Side-chain recognition between a minibinder and the copper chaperone PCu(A)C

The target, PCu(A)C from Rhodospirillales: GEILRMAFEGQQRYAIRGTPSFVIDGKVHAGVLSFERFAQIVRPLLPAVTVADAWTRAAGAGRTGAGYMTLRNRGAAPDRLLSAASPAARAVELHAMAMDGGVMRMRPAPAAEIPAGGELRLAPGGLHLMLVDLAAPLAAGGEVPVTLRFERTGEVPARLSVLPPGARGPAPGGAD

The starting binder, 73 residues long: MKKVKYKIEFEDKIIDVEVNAKKSELEKGLYLWEFKWEYDGKEYRKLPKGTDEQLISFLEELAFEIYDEVNLR

Predicted complex (target, then binder):
């Protein structure tokens, strides 16, 4: 438990000039851990939800931009995207777009669930972020910082790559 | 020429959009698109050039533009 963790941190931080202490009855294991065992200790400390393939389109100042990404949840419990913010916009809102029978509906979405062990895509034609009232133009080749707030994971930073107008994603196959 | 009507809906607001297309005589596979709509007594239009597969993308971009027009008023 705690004693083993403290011993491991000492091994890493102090270059292991002395033998680390283990509270283990029996054999003493040297201060070198296998990568697999080190990963077992570290993985639970990493955020459960991560952001991949984050992008937006170029847009003018004072306009509303759209933010897209894939949210992956490696945790054992579902999580929810509660809110988002960016210094590049007055507000960041979660919206859903759907086409049904020639009607394109765009409505606020109060929250979005990322299933345990699964993912949620924010993509054209579906869920997306609205970057309301952009403070400056978004130029292709640039980046937009966004902070996402999840119910369980907490705050996760992301950077949206700015793509040319009309873009549907970073690459034809990458949107999957 | 293709002529199709779409609706863009925001909560309780509905904007009718008329969509027309004409094949480009100079560029194979491209269409000259025309999107027309009215809001608050004013008539608007947008004339993008693109393929058939880009229609939904143009409508999505138009939805963001109309969102700004409706919410900035």
């Amino acid at each position: 438990g705690e004693i083993l963790r403290m011993a491991f941190e000492g091994q890493q931080r102090y270059a292991i000039r002395g033998t680390p202490s283990f509270v283990i009855d029996g054999k003493v294991h040297a201060g070198v851990l296998s990568f697999e065992r080190f990963a077992q200790i570290v993985r639970p400390l990493l955020p459960a939800v991560t952001v991949a393939d984050a992008w937006t389109r170029a847009a003018g100042a004072g306009r509303t931009g759209a933010g897209y990404m894939t949210l992956r949840n490696r945790g054992a419990a579902p999580d929810r995207l509660l809110s988002a913010a960016s210094p590049a916009a007055r507000a960041v809102e979660l919206h859903a777009m759907a086409m049904d029978g020639g009607v394109m509906r765009m409505r606020p979405a109060p929250a979005a669930e990322i299933p345990a062990g699964g993912e949620l895509r924010l993509a054209p034609g579906g869920l997306h972020l609205m970057l309301v009232d952009l403070a400056a133009p978004l130029a292709a080749g640039g980046e937009v910082p966004v902070t996402l707030r999840f119910e369980r994971t907490g705050e996760v930073p992301a950077r949206l790559s700015v793509l040319p107008p009309g873009a549907r994603g970073p690459a034809p196959g990458g949107a999957d | 020429m293709k002529k199709v009507k779409y609706k863009i809906e925001f909560e309780d607001k509905i904007i009718d959009v008329e969509v027309n297309a004409k094949k480009s005589e100079l560029e194979k596979g491209l269409y000259l698109w025309e999107f027309k709509w009215e809001y608050d007594g004013k008539e608007y239009r947008k004339l993008p050039k693109g393929t058939d597969e880009q229609l939904i993308s143009f409508l999505e971009e138009l939805a963001f533009e109309i969102y700004d027009e409706v919410n900035l008023r």

The site is a face of β-strands and adjoining loops, with target methionines M97, M99, M104, M106 and M130 and several arginines nearby. The binder's first strand pairs with the target's, K7 and E9 making backbone hydrogen bonds to target G102, M104 and M106, while binder E9 also forms salt bridges with target R105 and R107. The binder's helix lies alongside. All structures and effects on binding here are computed, so they are presumably fair estimates, but none has been measured. Replacements are always in the binder, and the starting design is the first running best.

Trial 1. Y6V alters a first-strand tyrosine that rests on target M99 and G102. Predicted affinity falls. The valine only grazes G102 and loses M99, so it is probably too short to cover this patch.

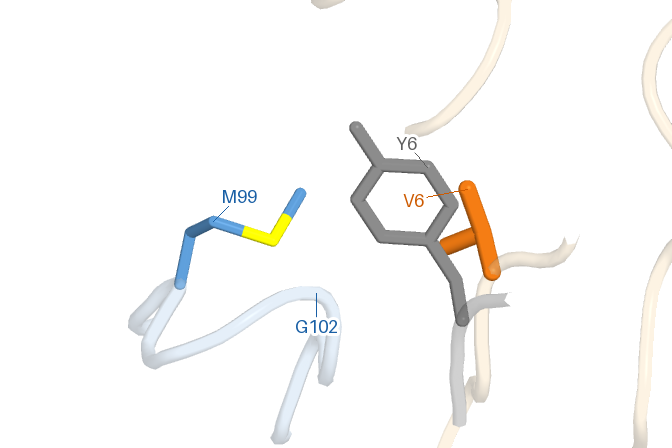
Y6V beside target M99 and G102, with the old side chain gray, the new one orange and target residues blue. The close-ups each come from a single predicted structure, whose polar contacts are dashed; some don't hold up in repeat predictions, and the text doesn't count them.

Trial 2. F64L replaces a helix phenylalanine that lies against target A66, M106, H128 and M130. Predicted affinity holds about level, and the replacement is not kept. Leucine retains A66 and both methionines, trading target H128 for G65, while binder E53 and Q54 reach target R168. An aromatic ring appears dispensable here.

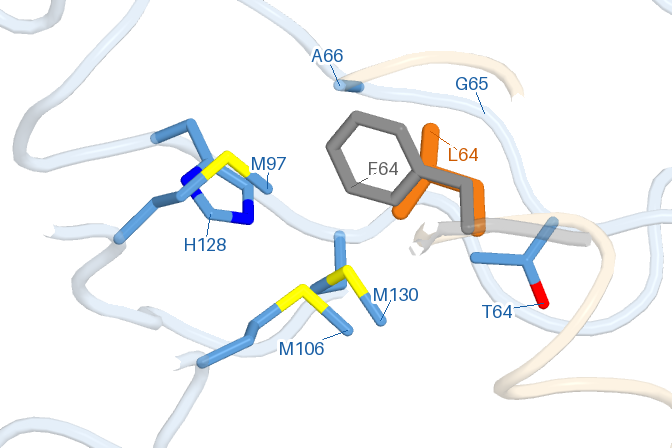
F64L among target A66, M106, H128 and M130.

Trial 3. F10D puts an acid in the first strand, where phenylalanine touches target M106. The result is a fall in predicted affinity. Aspartate finds no stable partner, and the strand pairing seems to slip: binder K5 now hydrogen-bonds to target M104, and binder Y6 and K7 leave target G102. A charged group is probably a poor neighbor for the nonpolar methionine.

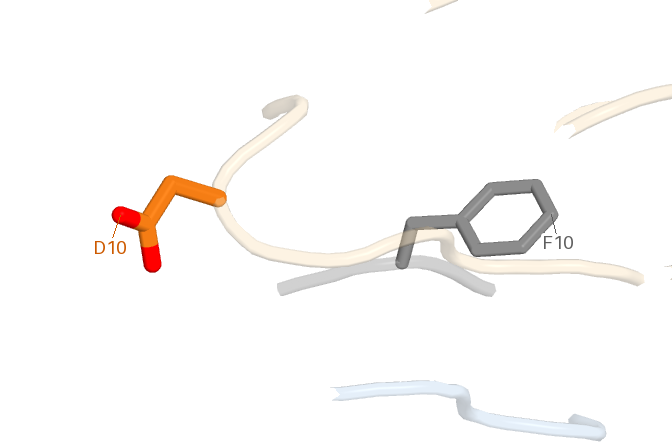
F10D, with the old binder laid onto the new pose and no target residue near enough to draw.

Trial 4. F10I, E11W, L59G and Y67S come together. Of the old residues, F10 touches target M106, loop residue E11 brushes target M106, R107 and P108, L59 meets target M104, and Y67 covers target M106 and M130. Predicted affinity falls sharply. No reliable pose emerges, so new contacts cannot be read. Stripping two large helix side chains, one to helix-weakening glycine, is a plausible cause, but no single replacement can be blamed.

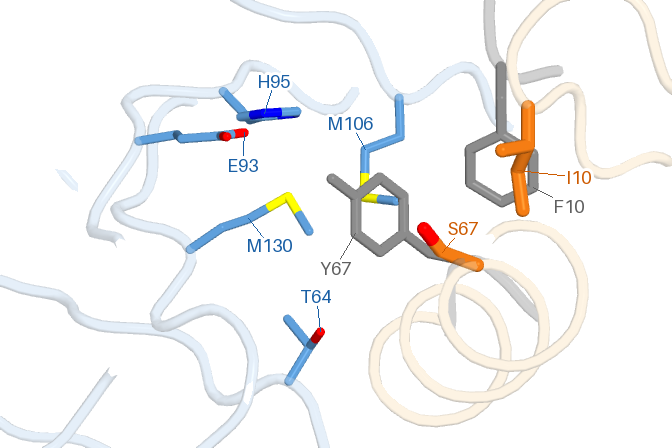
Y67S and F10I near target T64, M106 and M130.

Trial 5. F64W enlarges the ring that sits on target A66, M106, H128 and M130. Predicted affinity falls. Tryptophan keeps all four partners and adds target T64 and M97, so lost contacts are not the explanation. Since leucine is tolerated, the larger ring may simply fit awkwardly.

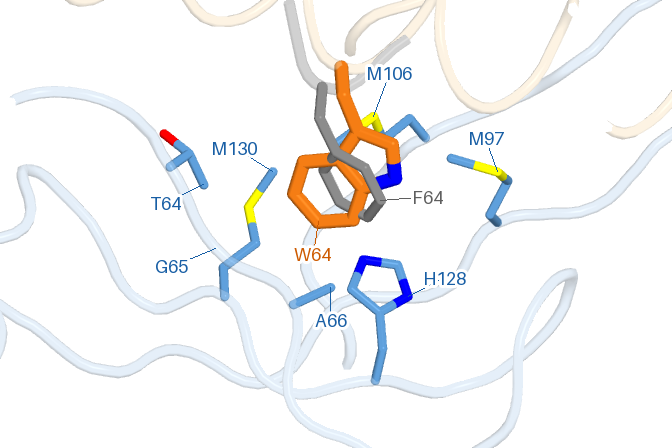
F64W among target T64, A66, M97, M106, H128 and M130.

Trial 6. E65Q removes the charge from a helix residue in marginal contact with target R63. There is no appreciable change in predicted affinity, and E65 stays. The new residue's backbone hydrogen-bonds to that arginine, and the original charge seems to contribute little.

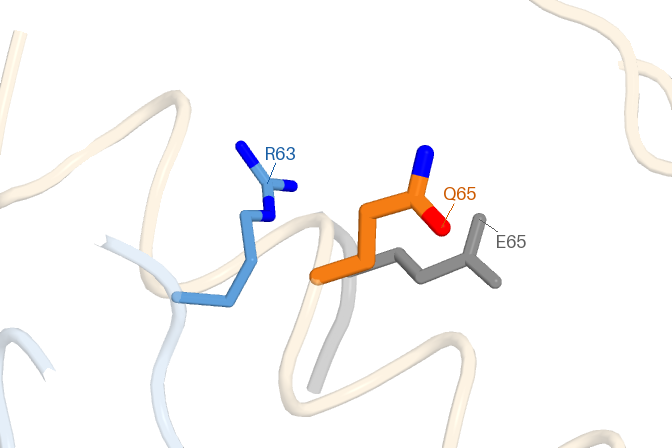
E65Q beside target R63.

Trial 7. P48F changes a loop proline with no persistent target contact. Predicted affinity falls. Phenylalanine finds no partner either, while binder Y6 loses target M99 and binder L59 loses target M104. The effect looks indirect, perhaps because proline shapes a loop that helps position the strand and helix.

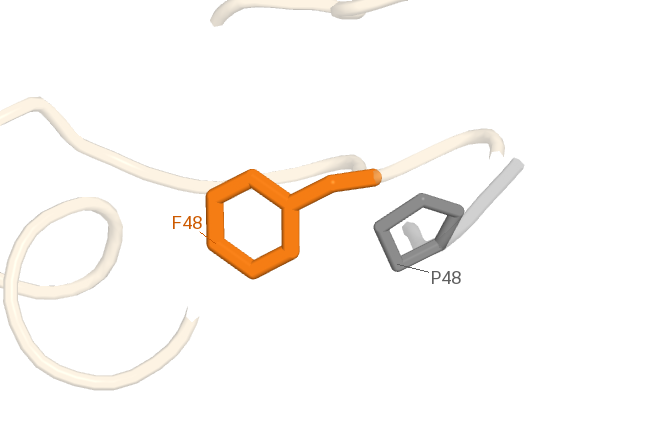
P48F, with no target residue near enough to draw.

Trial 8. S57I replaces a helix serine that just reaches target R57, G166 and R168. Predicted affinity is essentially unchanged, so serine remains. Isoleucine lies against all three and target P124, but nonpolar bulk seems to earn little at this largely polar edge.

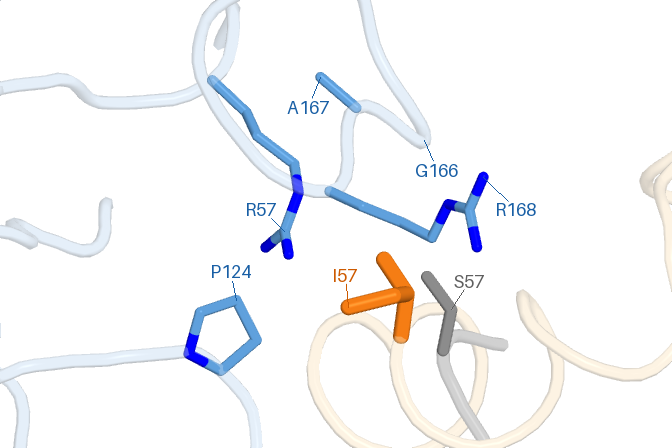
S57I near target R57, P124, G166 and R168.

Trial 9. F64M offers a flexible chain in place of the ring on target A66, M106, H128 and M130. Predicted affinity stays about the same, and F64 is retained. Like leucine, methionine keeps A66, M106 and M130 and gives up H128; it also touches target T64. Those three shared contacts may be what a medium-sized nonpolar residue needs here.

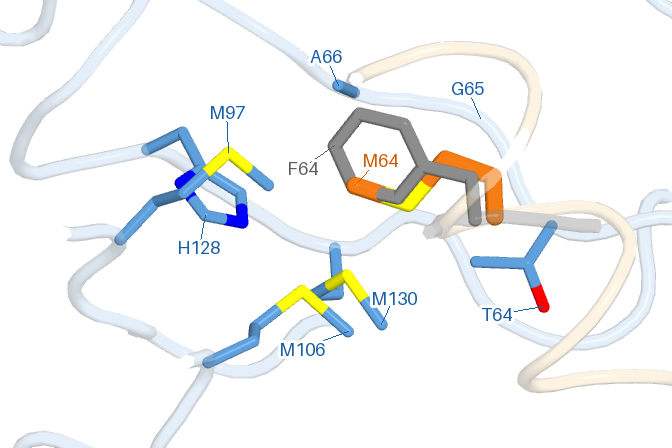
F64M among target T64, A66, M106, H128 and M130.

Trial 10. F10A cuts the side chain touching target M106 down to a methyl group. Predicted affinity falls. Alanine makes no lasting contact, binder E9 loses its backbone hydrogen bond to M106, and binder Y6 leaves target G102. Charge is therefore not the only hazard at this position, and too little nonpolar bulk may also loosen the strand pairing.

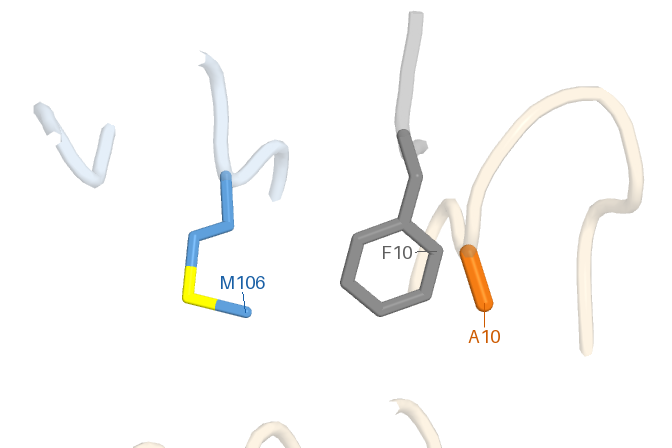
F10A beside target M106.

Trial 11. Y6H substitutes a smaller, more polar ring for the tyrosine on target M99 and G102. A fall in predicted affinity follows. Histidine still touches M99 and hydrogen-bonds to the G102 backbone, but binder L59 loses target M104. Taken with valine, this suggests that the breadth of tyrosine matters more than an added hydrogen bond.

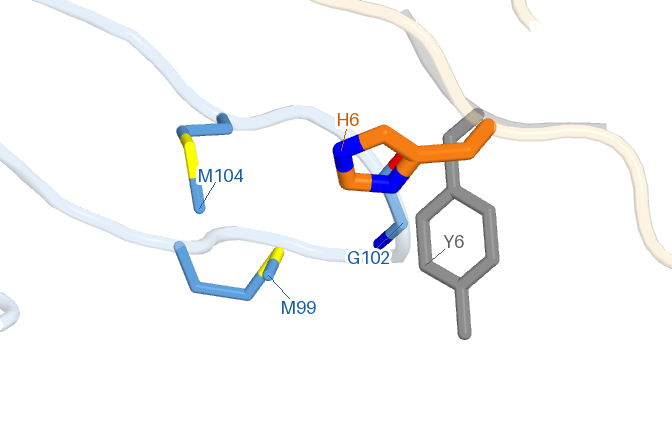
Y6H near target M99, G102 and M104.

Trial 12. E11D, E61K, F64W and D68G are combined. E11 skims target M106, R107 and P108, and F64 occupies its patch around target M106 and M130. E61 forms a salt bridge with target R57 and a hydrogen bond to the target G166 backbone, while D68 forms a salt bridge with target R63 and hydrogen bonds to target T64. Predicted affinity falls. D11 remains peripheral, W64 adds contacts including a hydrogen bond to target H128, and K61 and G68 lose their partners. The broken salt bridges may contribute, but F64W is unfavorable even alone, so their cost is unknown.

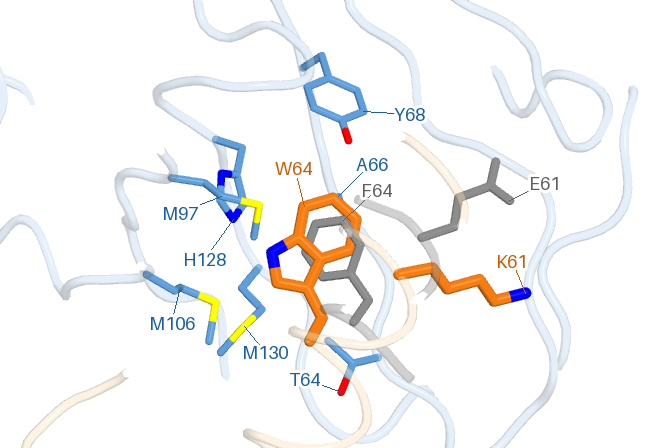
F64W and E61K, with target A66, M97, M106, H128 and M130.

Trial 13. The replacements are I8V, L59A, F64H and E65R. Beforehand, I8 grazes target M104, L59 rests on it, F64 covers target A66, M106, H128 and M130, and E65 grazes target R63. Predicted affinity falls steeply. V8 and A59 hardly reach M104, H64 brings a polar ring to the methionines while hydrogen-bonding to H128, and R65 sits close to the like-charged R63. Binder Y6 also loses target M99. Thinner nonpolar cover and charge repulsion could both be responsible.

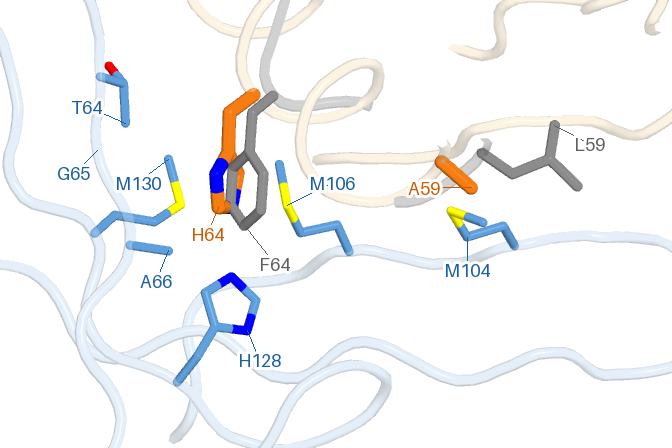
F64H and L59A near target A66, M104, M106, H128 and M130.

Trial 14. F10V exchanges the phenylalanine on target M106 for a small, branched side chain. Predicted affinity rises, and this design becomes the running best. Valine keeps the M106 contact that aspartate and alanine lose, and binder Y67 gains target T64. Valine favors β-strands and may offer enough nonpolar surface while letting the helix settle more closely.

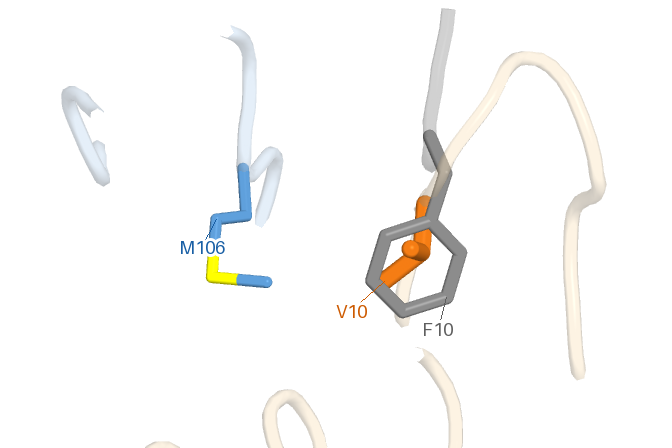
F10V beside target M106.

Trial 15. I8V, E18T, I56K and S57E are made on the design carrying V10. There, I8 grazes target M104, second-strand E18 has no regular target contact, helix residue I56 brushes target M99 and M104, and S57 hydrogen-bonds to target R57. Predicted affinity rises, and all four are carried forward. V8 and T18 change little in their contacts, K56 lies on M99, and E57 meets target R168. Binder E11 extends the backbone pairing with target M106 and touches target P108, despite nearing the like-charged target E93. Binder V10 loses M106, and binder E60 loses target P124 and its hydrogen bond to target G125. Longer pairing and an acid beside an arginine may outweigh these losses, though no replacement can be credited individually.

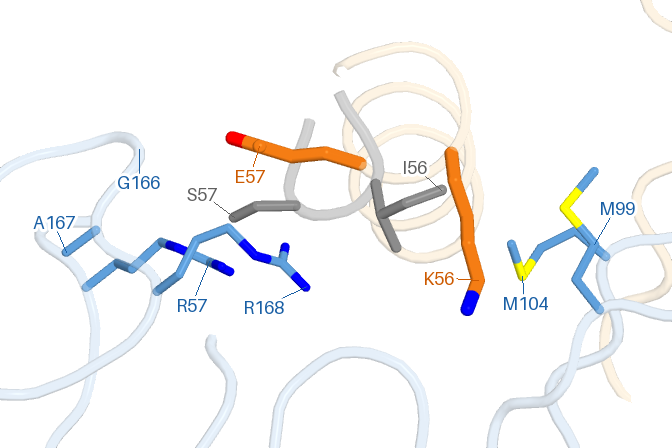
S57E and I56K near target R57, M99, M104 and R168.

The best design overall carries I8V, F10V, E18T, I56K and S57E. Its modelled interface is confident, and its predicted affinity is far above that of the start.

Its sequence: MKKVKYKVEVEDKIIDVTVNAKKSELEKGLYLWEFKWEYDGKEYRKLPKGTDEQLKEFLEELAFEIYDEVNLR

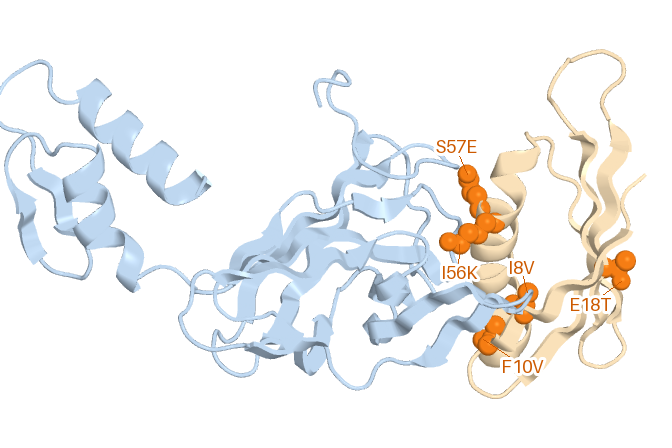
The final complex, with the target pale blue, the binder pale orange and side chains that differ from the start as orange spheres.

The predictions favor a binder that pairs its backbone with target G102, M104 and M106, through positions 7, 9 and 11, and covers the methionines with suitably sized side chains. On the binder's strand, position 6 does better with tyrosine than with valine or histidine, and position 10 does best with valine, while alanine and aspartate are disfavored. On its helix, position 64 accepts phenylalanine, leucine or methionine against target M106 and M130. L59 and Y67 complete the cover, although they are replaced only in combinations.

Around this center, the favored design sets binder acids by target arginines: E9 by R105 and R107, E57 and E60 by R168, and D68 by R63. Their separate contributions are untested. The predictions argue against tryptophan at binder position 64 and against replacing loop P48 with phenylalanine, and more tentatively against shrinking the helix's nonpolar residues or bringing positive charge up to the target's arginines.